Client: These are the two starting sequences. The target is a mesencephalic astrocyte-derived neurotrophic factor homolog from Pelagomonadales, possibly one domain of it.
Target: MLRRILLALALLATGEAAKAKADPKECEVCIANLEAIDKLIDKDEKTSKQSIMEAITKHCGDLQNEQPNPALNARDRKMCYYFEPIRAAIAQPFSTRMPKDRVCKRLKQSNGEICNVKYQVQVDNNLSDEEMLAQLKKKRVKELKGILNDRGVKCEGCLEKDDFIKKIMATNGMSTDF
Starting minibinder, 66 residues: QSEKDEMMEFLFEMFEEYLDMQERLKELLRSPDISEEDREELEMAYAMTEYALQMLEQLMERIAAQ

The predicted pose of the binder on its target:
């Protein structure tokens, strides 16, 4: 009985097919939001579960107050929807000071939706305008809208794909940072 | 201080290994083809990984608070 369990675990550890499906952007929104929360906590309070829980509440409250339009920053707002009822469960691994990707992997085990939230793929800010335009032209309008929404930018009067591209290029210094 | 930092890095790595193991066990448990005997064994292994994760969390929390 125990030997069969150990054999199964050993076979799982060597399974390359599961690793080949690994998503390098898995948990990216969870990670970004936990990093933002970490910046709100004073250096000497980063292991305090109470201070961490208060920072979660502040981060998510600030996000709601700064962006009253529900379409803007929608992915971060969705992450806060998952975070607020489980603040204590977040605070425990967070208080160990482990890397935030591992905090998010821990949370994933109880709610996989936490790691399924993803930002729209952003354009590299180091590209020339010509290179950036070329990349944006390859994207679908839905993807372009998602980029602006993740920046918290409303595209007023945008009717065609080129309108969204122009707005993205005009706001390329704004980020999803908090 | 340096020894504390090295110990924490080792524990963080162990924690991730157990997280990966737990996720793989969860994937196997979702398979419709497993026997009831294998399901019981996998559920016990899952419980063992959960216990290990909880123990590691408590240990790392205490070390981080020092």
């Amino acid at each position: 009985m125990l030997r069969r369990i150990l054999l199964a675990l050993a076979l799982l550890a060597t399974g390359e097919a599961a690793k080949a499906k690994a998503d390098p952007k898995e948990c990216e929104v969870c990670i970004a939001n936990l990093e933002a929360i970490d910046k709100l906590i004073d250096k000497d309070e980063k292991t305090s579960k109470q201070s961490i829980m208060e920072a979660i509440t502040k981060h998510c409250g600030d996000l709601q107050n700064e962006q009253p339009n529900p379409a803007l920053n929608a992915r971060d707002r969705k992450m806060c929807y998952y975070f607020e009822p489980i603040r204590a469960a977040i605070a425990q691994p967070f208080s160990t000071r482990m890397p935030k990707d591992r905090v998010c992997k821990r949370l994933k085990q109880s709610n996989g939706e936490i790691c399924n939230v993803k930002y729209q793929v952003q354009v590299d800010n180091n590209l020339s305008d010509e290179e950036m335009l070329a990349q944006l032209k390859k994207k679908r309008v839905k993807e372009l809208k998602g980029i602006l929404n993740d920046r918290g930018v409303k595209c007023e009067g945008c009717l065609e794909k080129d309108d969204f591209i122009k707005k993205i290029m005009a706001t390329n210094g704004m980020s999803t940072d908090f | 201080q340096s020894e504390k930092d090295e110990m924490m890095e080792f524990l963080f790595e162990m924690f991730e290994e157990y997280l990966d193991m737990q996720e793989r066990l969860k994937e196997l448990l979702r398979s419709p083809d497993i026997s009831e005997e294998d399901r019981e064994e996998l559920e016990m292994a899952y419980a063992m990984t959960e216990y290990a994760l909880q123990m590691l969390e408590q240990l790392m929390e205490r070390i981080a608070a020092q």
What does the site look like?

Consultant: It is mostly helical and rich in positive charge: the target's K49, R102, K105, R106 and K108. Beside these lie a loop, R97 to P99, and greasy residues such as L2, I5, L9 and L12. The binder lays two helices across it. On helix 1, F12 packs on the loop, F15 on M98 and R106, and L19 on K105 and R106, while E16 and E23 make salt bridges. On helix 2, E50 and E57 pair with R106, and E61 with K49. Structures and outcomes alike are computed: every verdict on binding here is a model's estimate, not a measurement.

Client: Trial 1 starts from that design, with L19V and E23D on helix 1 and E57D on helix 2. How does it do?

Consultant: It is expected to be a much weaker binder, so the starting design stays the best. L19 packs on K105 and R106, E23 pairs with K108, and E57 pairs with R106. With the swaps, the model finds no reliable placement, so no new contacts can be read. Aspartate keeps the charge but is shorter, which may cost reach at 23 and 57; the trial can't separate the three swaps.

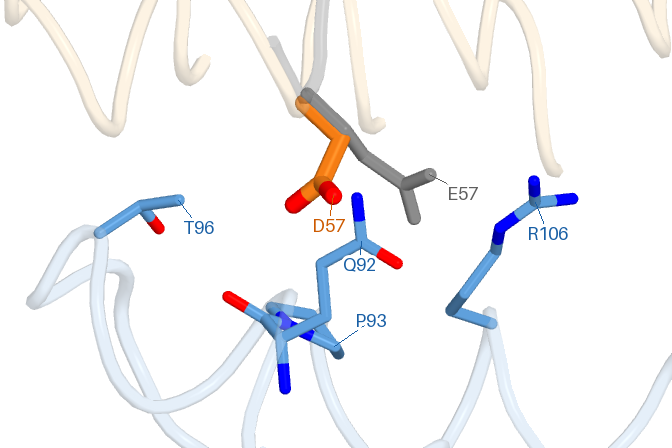
E57D modelled on the earlier design's pose, near the target's Q92, P93, T96 and R106 (old side chain gray, new one orange, target residues blue). In every panel, a dashed line is a polar contact in that particular model; only those that persist from model to model count as bonds in the text.

Client: Trial 2 is a single swap on helix 2, Q58R. What does the model say?

Consultant: It is far less likely to bind, by the model, and is not carried forward. Q58 has no steady contact with the target, and the arginine version has no dependable pose. The contacts don't explain the loss.

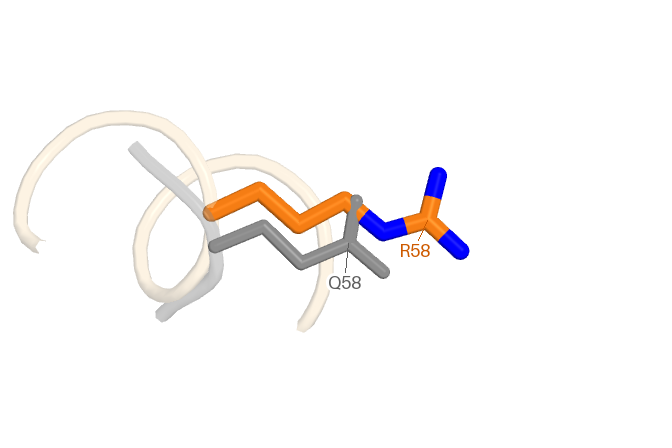
Q58R modelled on the earlier design's pose, with no target residue close enough to be drawn.

Client: Trial 3 also changes one helix 2 residue: L53Q.

Consultant: It falls far behind in the prediction, leaving the starting design in place. L53 packs on the target's R106, and with glutamine the predicted placement becomes unreliable. The likely reason is polarity: glutamine is a poorer greasy surface than leucine.

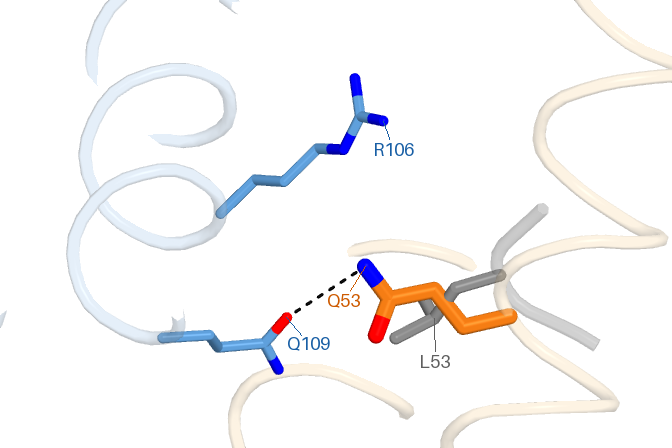
L53Q beside the target's R106 and Q109.

Client: In trial 4, three acids change at once: E16Q on helix 1, with E50K and E57L on helix 2.

Consultant: The trio badly underperforms in silico and is dropped. E16 bridges to R102 and K105, though it also sits near the like-charged D101; E50 and E57 both pair with R106. No trustworthy pose remains. Removing so much negative charge from a positive site is a plausible cause, but no single swap can be blamed.

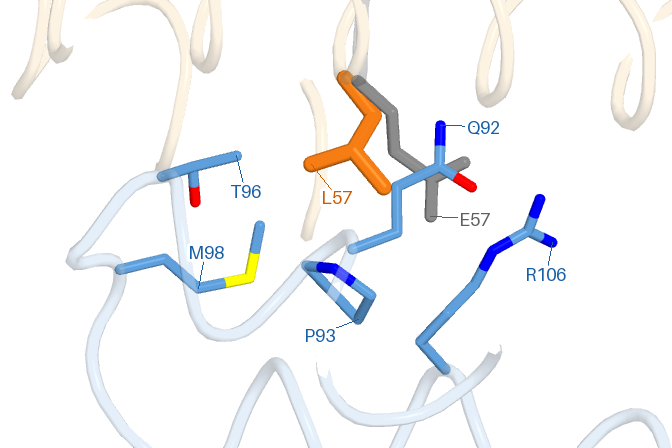
E57L modelled on the earlier design's pose, near the target's Q92, P93, T96, M98 and R106.

Client: Trial 5 is A64V, near the end of helix 2.

Consultant: This one is expected to be a stronger binder, by a plain margin, and becomes the best design so far. A64 packs only on T96; V64 packs on both T47 and T96. The larger side chain probably fills more of the space there. E61 stops packing on K49 but keeps its salt bridge to it.

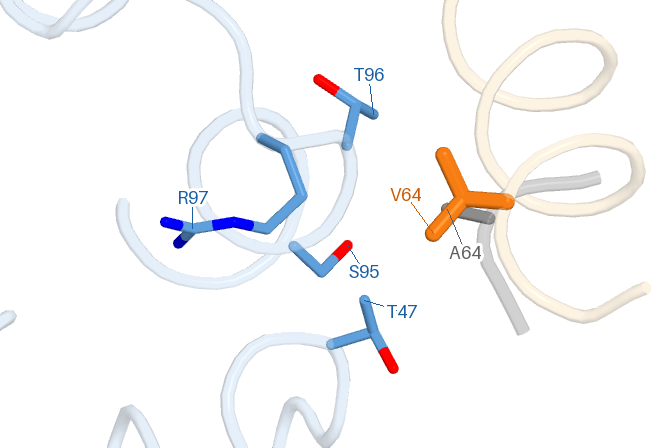
A64V beside the target's T47, S95, T96 and R97.

Client: With V64 kept, trial 6 makes three swaps on helix 1: E16S, L19V and K26N.

Consultant: The set comes out plainly ahead in the prediction, and all three swaps are carried forward. S16 gives up the salt bridges to R102 and K105 and only grazes R102. V19 still packs on K105 and R106, and adds Q109. K26 had bonded to the backbone of Q109; N26 does that and also hydrogen-bonds to Q109 itself. F15 now packs on R102, and E23's backbone bonds to Q109. The closer engagement of Q109 may outweigh the lost charge pairs, though the trial doesn't divide the credit.

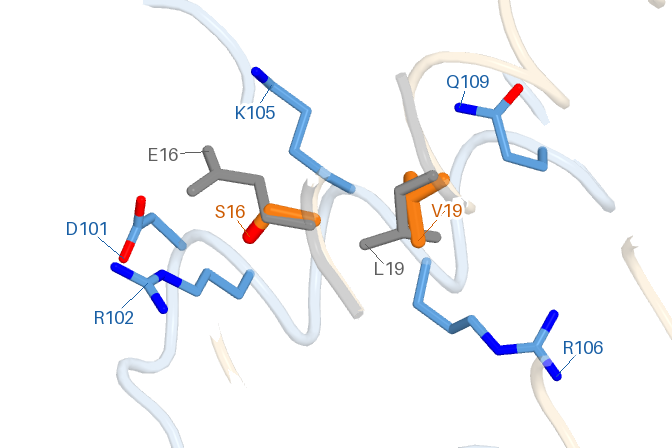
L19V and E16S near the target's D101, R102, K105, R106 and Q109.

Client: Trial 7 reverses a charge on helix 2: E61K.

Consultant: By the model it is about as likely to bind as the best design so far, so nothing changes. E61 has a salt bridge with K49; K61, sharing that residue's charge, packs on S95 instead. E57 gains a hydrogen bond to Q92 and V64 packs on R97, but F12 loses T96 and R97, and V64 loses T47. Gains and losses may roughly cancel.

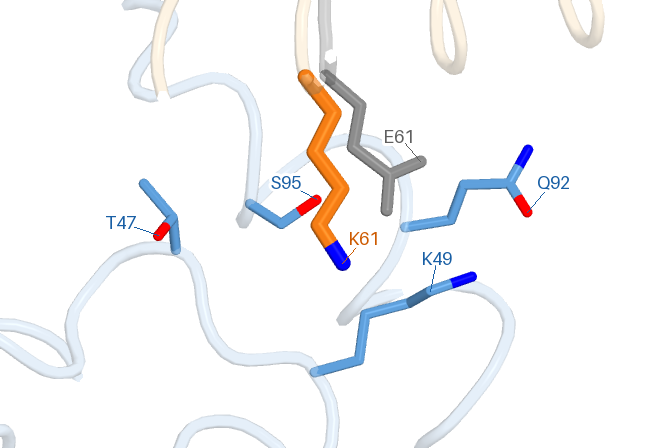
E61K near the target's T47, K49, Q92 and S95.

Client: Trial 8 combines E17Y and Q22N on helix 1 with M44V on helix 2.

Consultant: It is expected to be a far weaker binder and is set aside. Positions 17 and 44 have no steady target contact before or after. Q22 packs on Q109, while the shorter N22 scarcely reaches it. Nearby, E23's backbone bond and N26's bond to the backbone of Q109 disappear, and F15 leaves R102. V19's backbone does bond to Q109, and M60 packs on M98. Weaker contact around Q109 may contribute, but the swaps can't be separated.

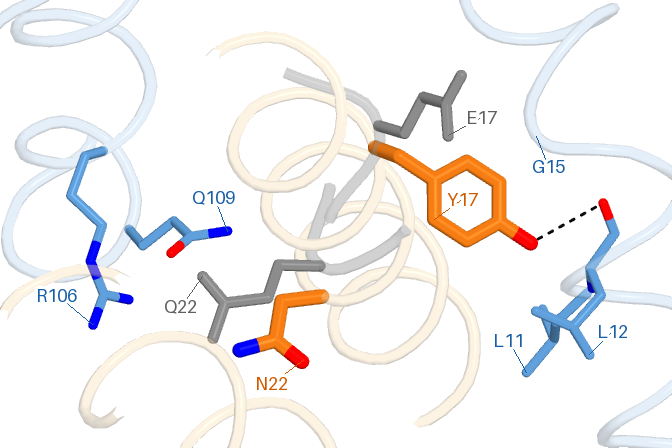
Q22N and E17Y near the target's L11, L12, G15, R106 and Q109.

Client: Trial 9 puts the original residue back at one position: V19L.

Consultant: It comes out plainly behind, in the prediction, so V19 stays. L19 keeps K105 and R106 but loses Q109. S16 gains a hydrogen bond to R102, yet F12 drops T96, F15 drops R102, and E23's backbone bond to Q109 goes. The bulkier leucine probably fits less well here. As a lone swap, this isolates a predicted benefit of valine in this design.

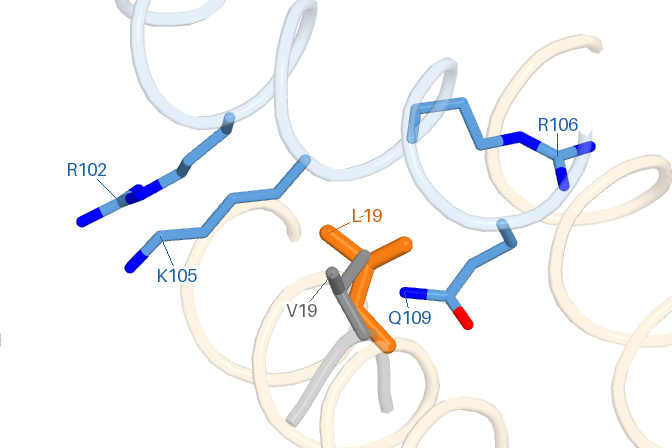
V19L near the target's R102, K105, R106 and Q109.

Client: Trial 10 tests E57L by itself.

Consultant: Alone, it outperforms the best design so far in silico, by a plain margin, and takes its place. In that design E57 packs on Q92 and P93 and pairs with R106. L57 keeps the packing and gives up the salt bridge. Q54 gains a hydrogen bond to Q92, while F15 loses R102. A greasy side chain probably suits P93, and E50 remains to pair with R106.

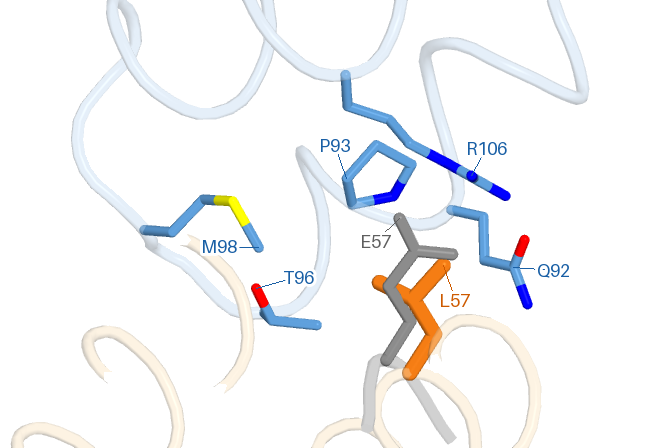
E57L near the target's Q92, P93, T96, M98 and R106.

Client: Building on L57, trial 11 brings S16N and E23F on helix 1, and Q54A on helix 2.

Consultant: By the model it is far less likely to bind, and the L57 design stands. S16 only grazes R102. E23 pairs with K105 and K108, packs on Q109 and bonds to it through its backbone, though the target's acidic E26 is close. Q54 hydrogen-bonds to Q92. The new version has no reliable pose. Phenylalanine can't replace E23's charge, a likely but unisolated cost.

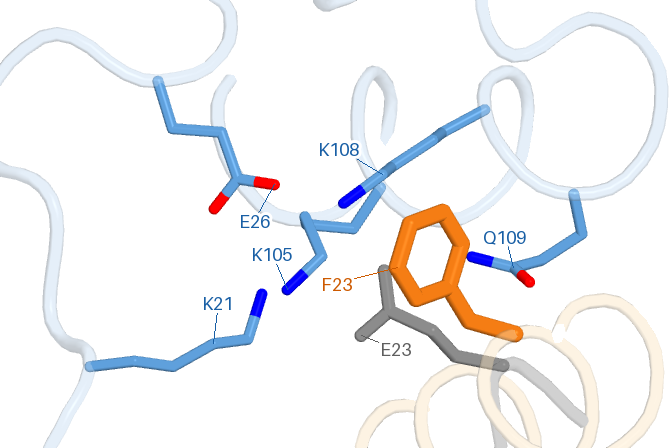
E23F modelled on the earlier design's pose, near the target's K21, E26, K105, K108 and Q109.

Client: Trial 12 is all on helix 2: Q54L, L57Q and M60K.

Consultant: The prediction puts it far behind, and none of it is kept. Q54 bonds to Q92, L57 packs on Q92 and P93, and M60 packs on T96. The variant's placement can't be trusted. Two greasy contacts become polar or charged, which may hurt, but the swaps came together.

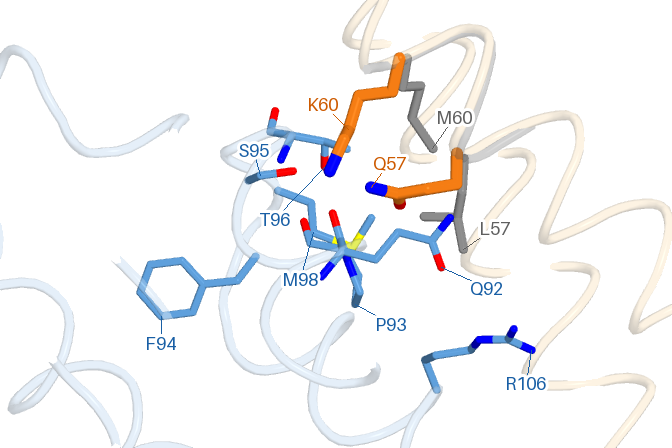
L57Q and M60K modelled on the earlier design's pose, near the target's Q92, P93, F94, S95, T96, M98 and R106.

Client: Trial 13 pairs M21I and L28F on helix 1 with E41R on helix 2.

Consultant: No real difference is expected in binding, so the best design so far is unchanged. M21 only brushes L9, whereas I21 packs on L12. Position 28 has no steady contact either way. E41 packs on M1 and I5, and R41 loses both. The new contact at 21 may offset that loss.

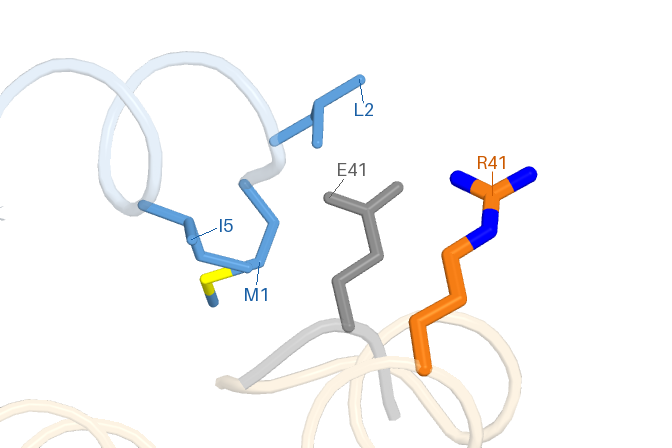
E41R near the target's M1, L2 and I5.

Client: Trial 14 goes back to position 19, with V19G.

Consultant: It is expected to bind far more weakly, and V19 remains. Valine packs on K105, R106 and Q109; with glycine, the model can't place the binder dependably. Glycine has no side chain to pack with, which is the probable cause.

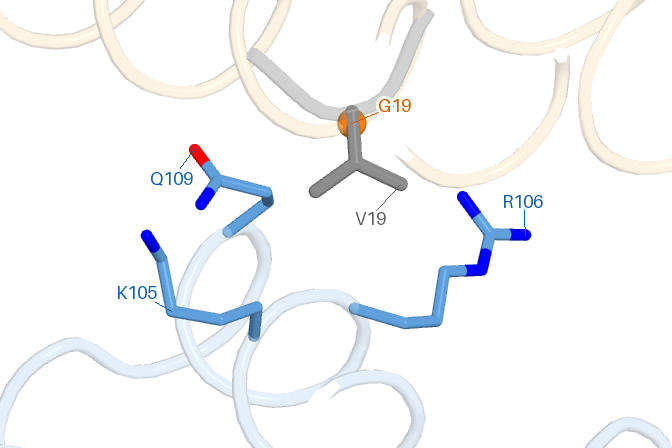
V19G modelled on the earlier design's pose, near the target's K105, R106 and Q109.

Client: Trial 15 tries threonine there, V19T, along with E41R and E61K on helix 2.

Consultant: This combination greatly underperforms in silico and is rejected. V19 packs on K105, R106 and Q109, E41 on M1 and I5, and E61 pairs with K49 and hydrogen-bonds to Q92. No firm pose survives. Threonine is close to valine in size but more polar, and two acids become basic beside a positive site; either could matter.

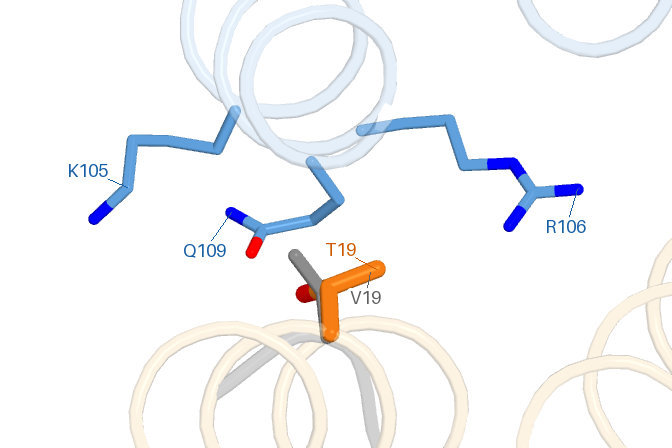
V19T modelled on the earlier design's pose, near the target's K105, R106 and Q109.

Client: Trial 16 joins N26D on helix 1 to L42Q and L53Y on helix 2.

Consultant: It is much less likely to bind, by the model, so the design doesn't move. The binder shifts on the target. D26 loses both hydrogen bonds to Q109, and Q42 loses L42's packing on I5, perhaps because it is more polar. Y53 still packs on R106 and adds a hydrogen bond to it. D20 gains a salt bridge with K105, but E23 loses its Q109 contacts and L25 leaves L9. Better contact at 53 doesn't rescue the set.

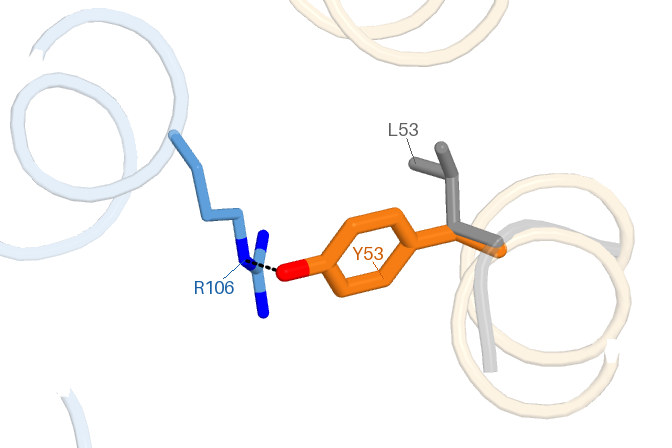
L53Y beside the target's R106, with the old binder laid onto the new pose.

Client: Trial 17 is one swap on helix 1, R24I.

Consultant: The two are level in the prediction, and R24 stays. Arginine and isoleucine both pack on L12, so little changes at the interface; the charge seems to matter little here.

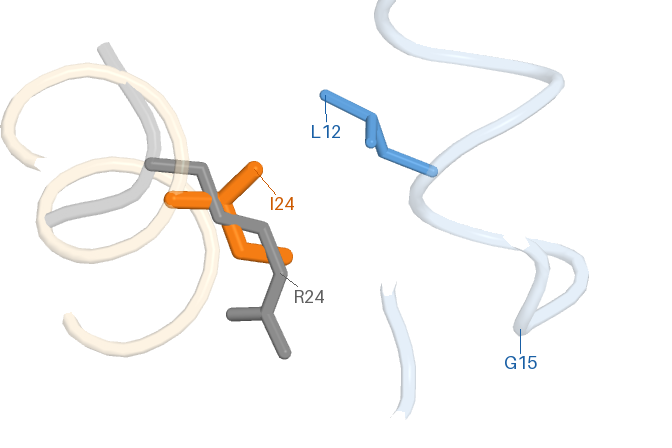
R24I near the target's L12 and G15.

Client: Trial 18 takes M21A on helix 1 with E50Q and L53Y on helix 2.

Consultant: It is expected to be a far weaker binder, and the best design so far holds. A21 loses the slight touch on L9. Q50, now uncharged, loses the salt bridge and barely meets R106, while Y53 packs on R106 and hydrogen-bonds to it. F12 gains R102 and E41 gains R4, but L25 loses L9 and Q54 loses Q92. The missing charge at 50 is a reasonable suspect, not a proven one.

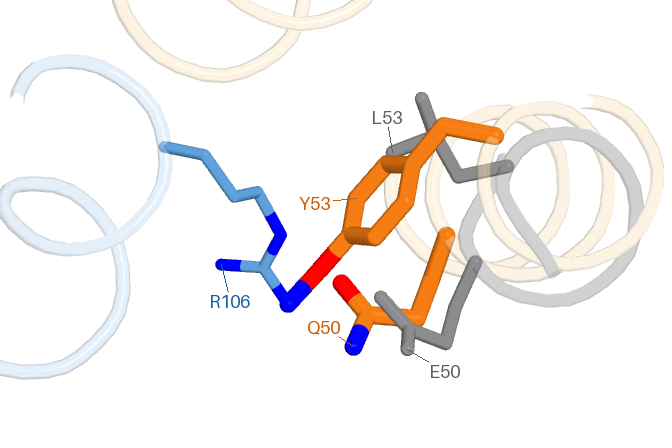
L53Y and E50Q beside the target's R106.

Client: Which design finishes as the best, then?

Consultant: The one from trial 10, carrying E16S, L19V, K26N, E57L and A64V. It is predicted to be a far stronger binder than the starting design, with a confident interface.
Final design: QSEKDEMMEFLFEMFSEYVDMQERLNELLRSPDISEEDREELEMAYAMTEYALQMLLQLMERIVAQ

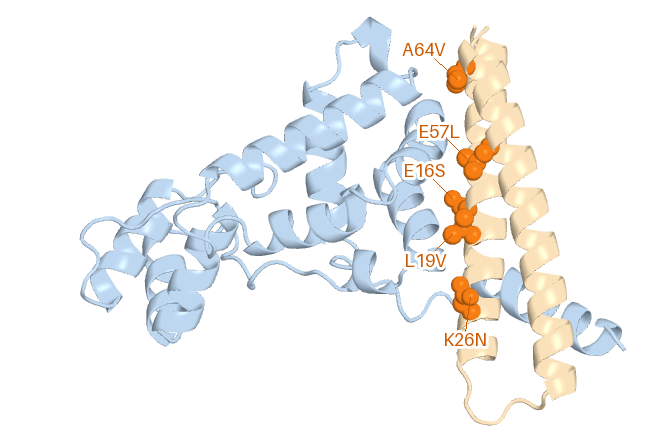
The whole final complex, target pale blue and binder pale orange, with the side chains that differ from the start as orange spheres.

Client: What does this target want from a binder?

Consultant: The predictions favor a snug, greasy residue at 19, against K105, R106 and Q109. Valine beats leucine there in a direct comparison, and glycine fails; threonine fails only in company. At 64, valine is favored over alanine, reaching T47 and T96. At 57, leucine suits Q92 and P93, provided the rest of the interface is sound: the same swap fails alongside E16Q and E50K.

Keep leucine at 53 against R106. Glutamine fails alone, and tyrosine appears only in losing sets despite good contacts. F12 and F15, never changed, hold the loop around M98 and reach R102 or R106.

For charge, keep acids at 50, facing R106, and at 23, facing K105 and K108. Every set that alters either one loses, though never as a lone swap. More acid isn't always better: 57 does well without it, and 61 tolerates lysine when changed alone. Asparagine at 26 bonds well to Q109, but its share of the credit is unproven, as is that of serine at 16.

Avoid Q58R, whose large predicted loss the contacts don't explain. Position 24 accepts arginine or isoleucine against L12. Above all, judge a swap by itself where possible, because a good one can be hidden in a failing set.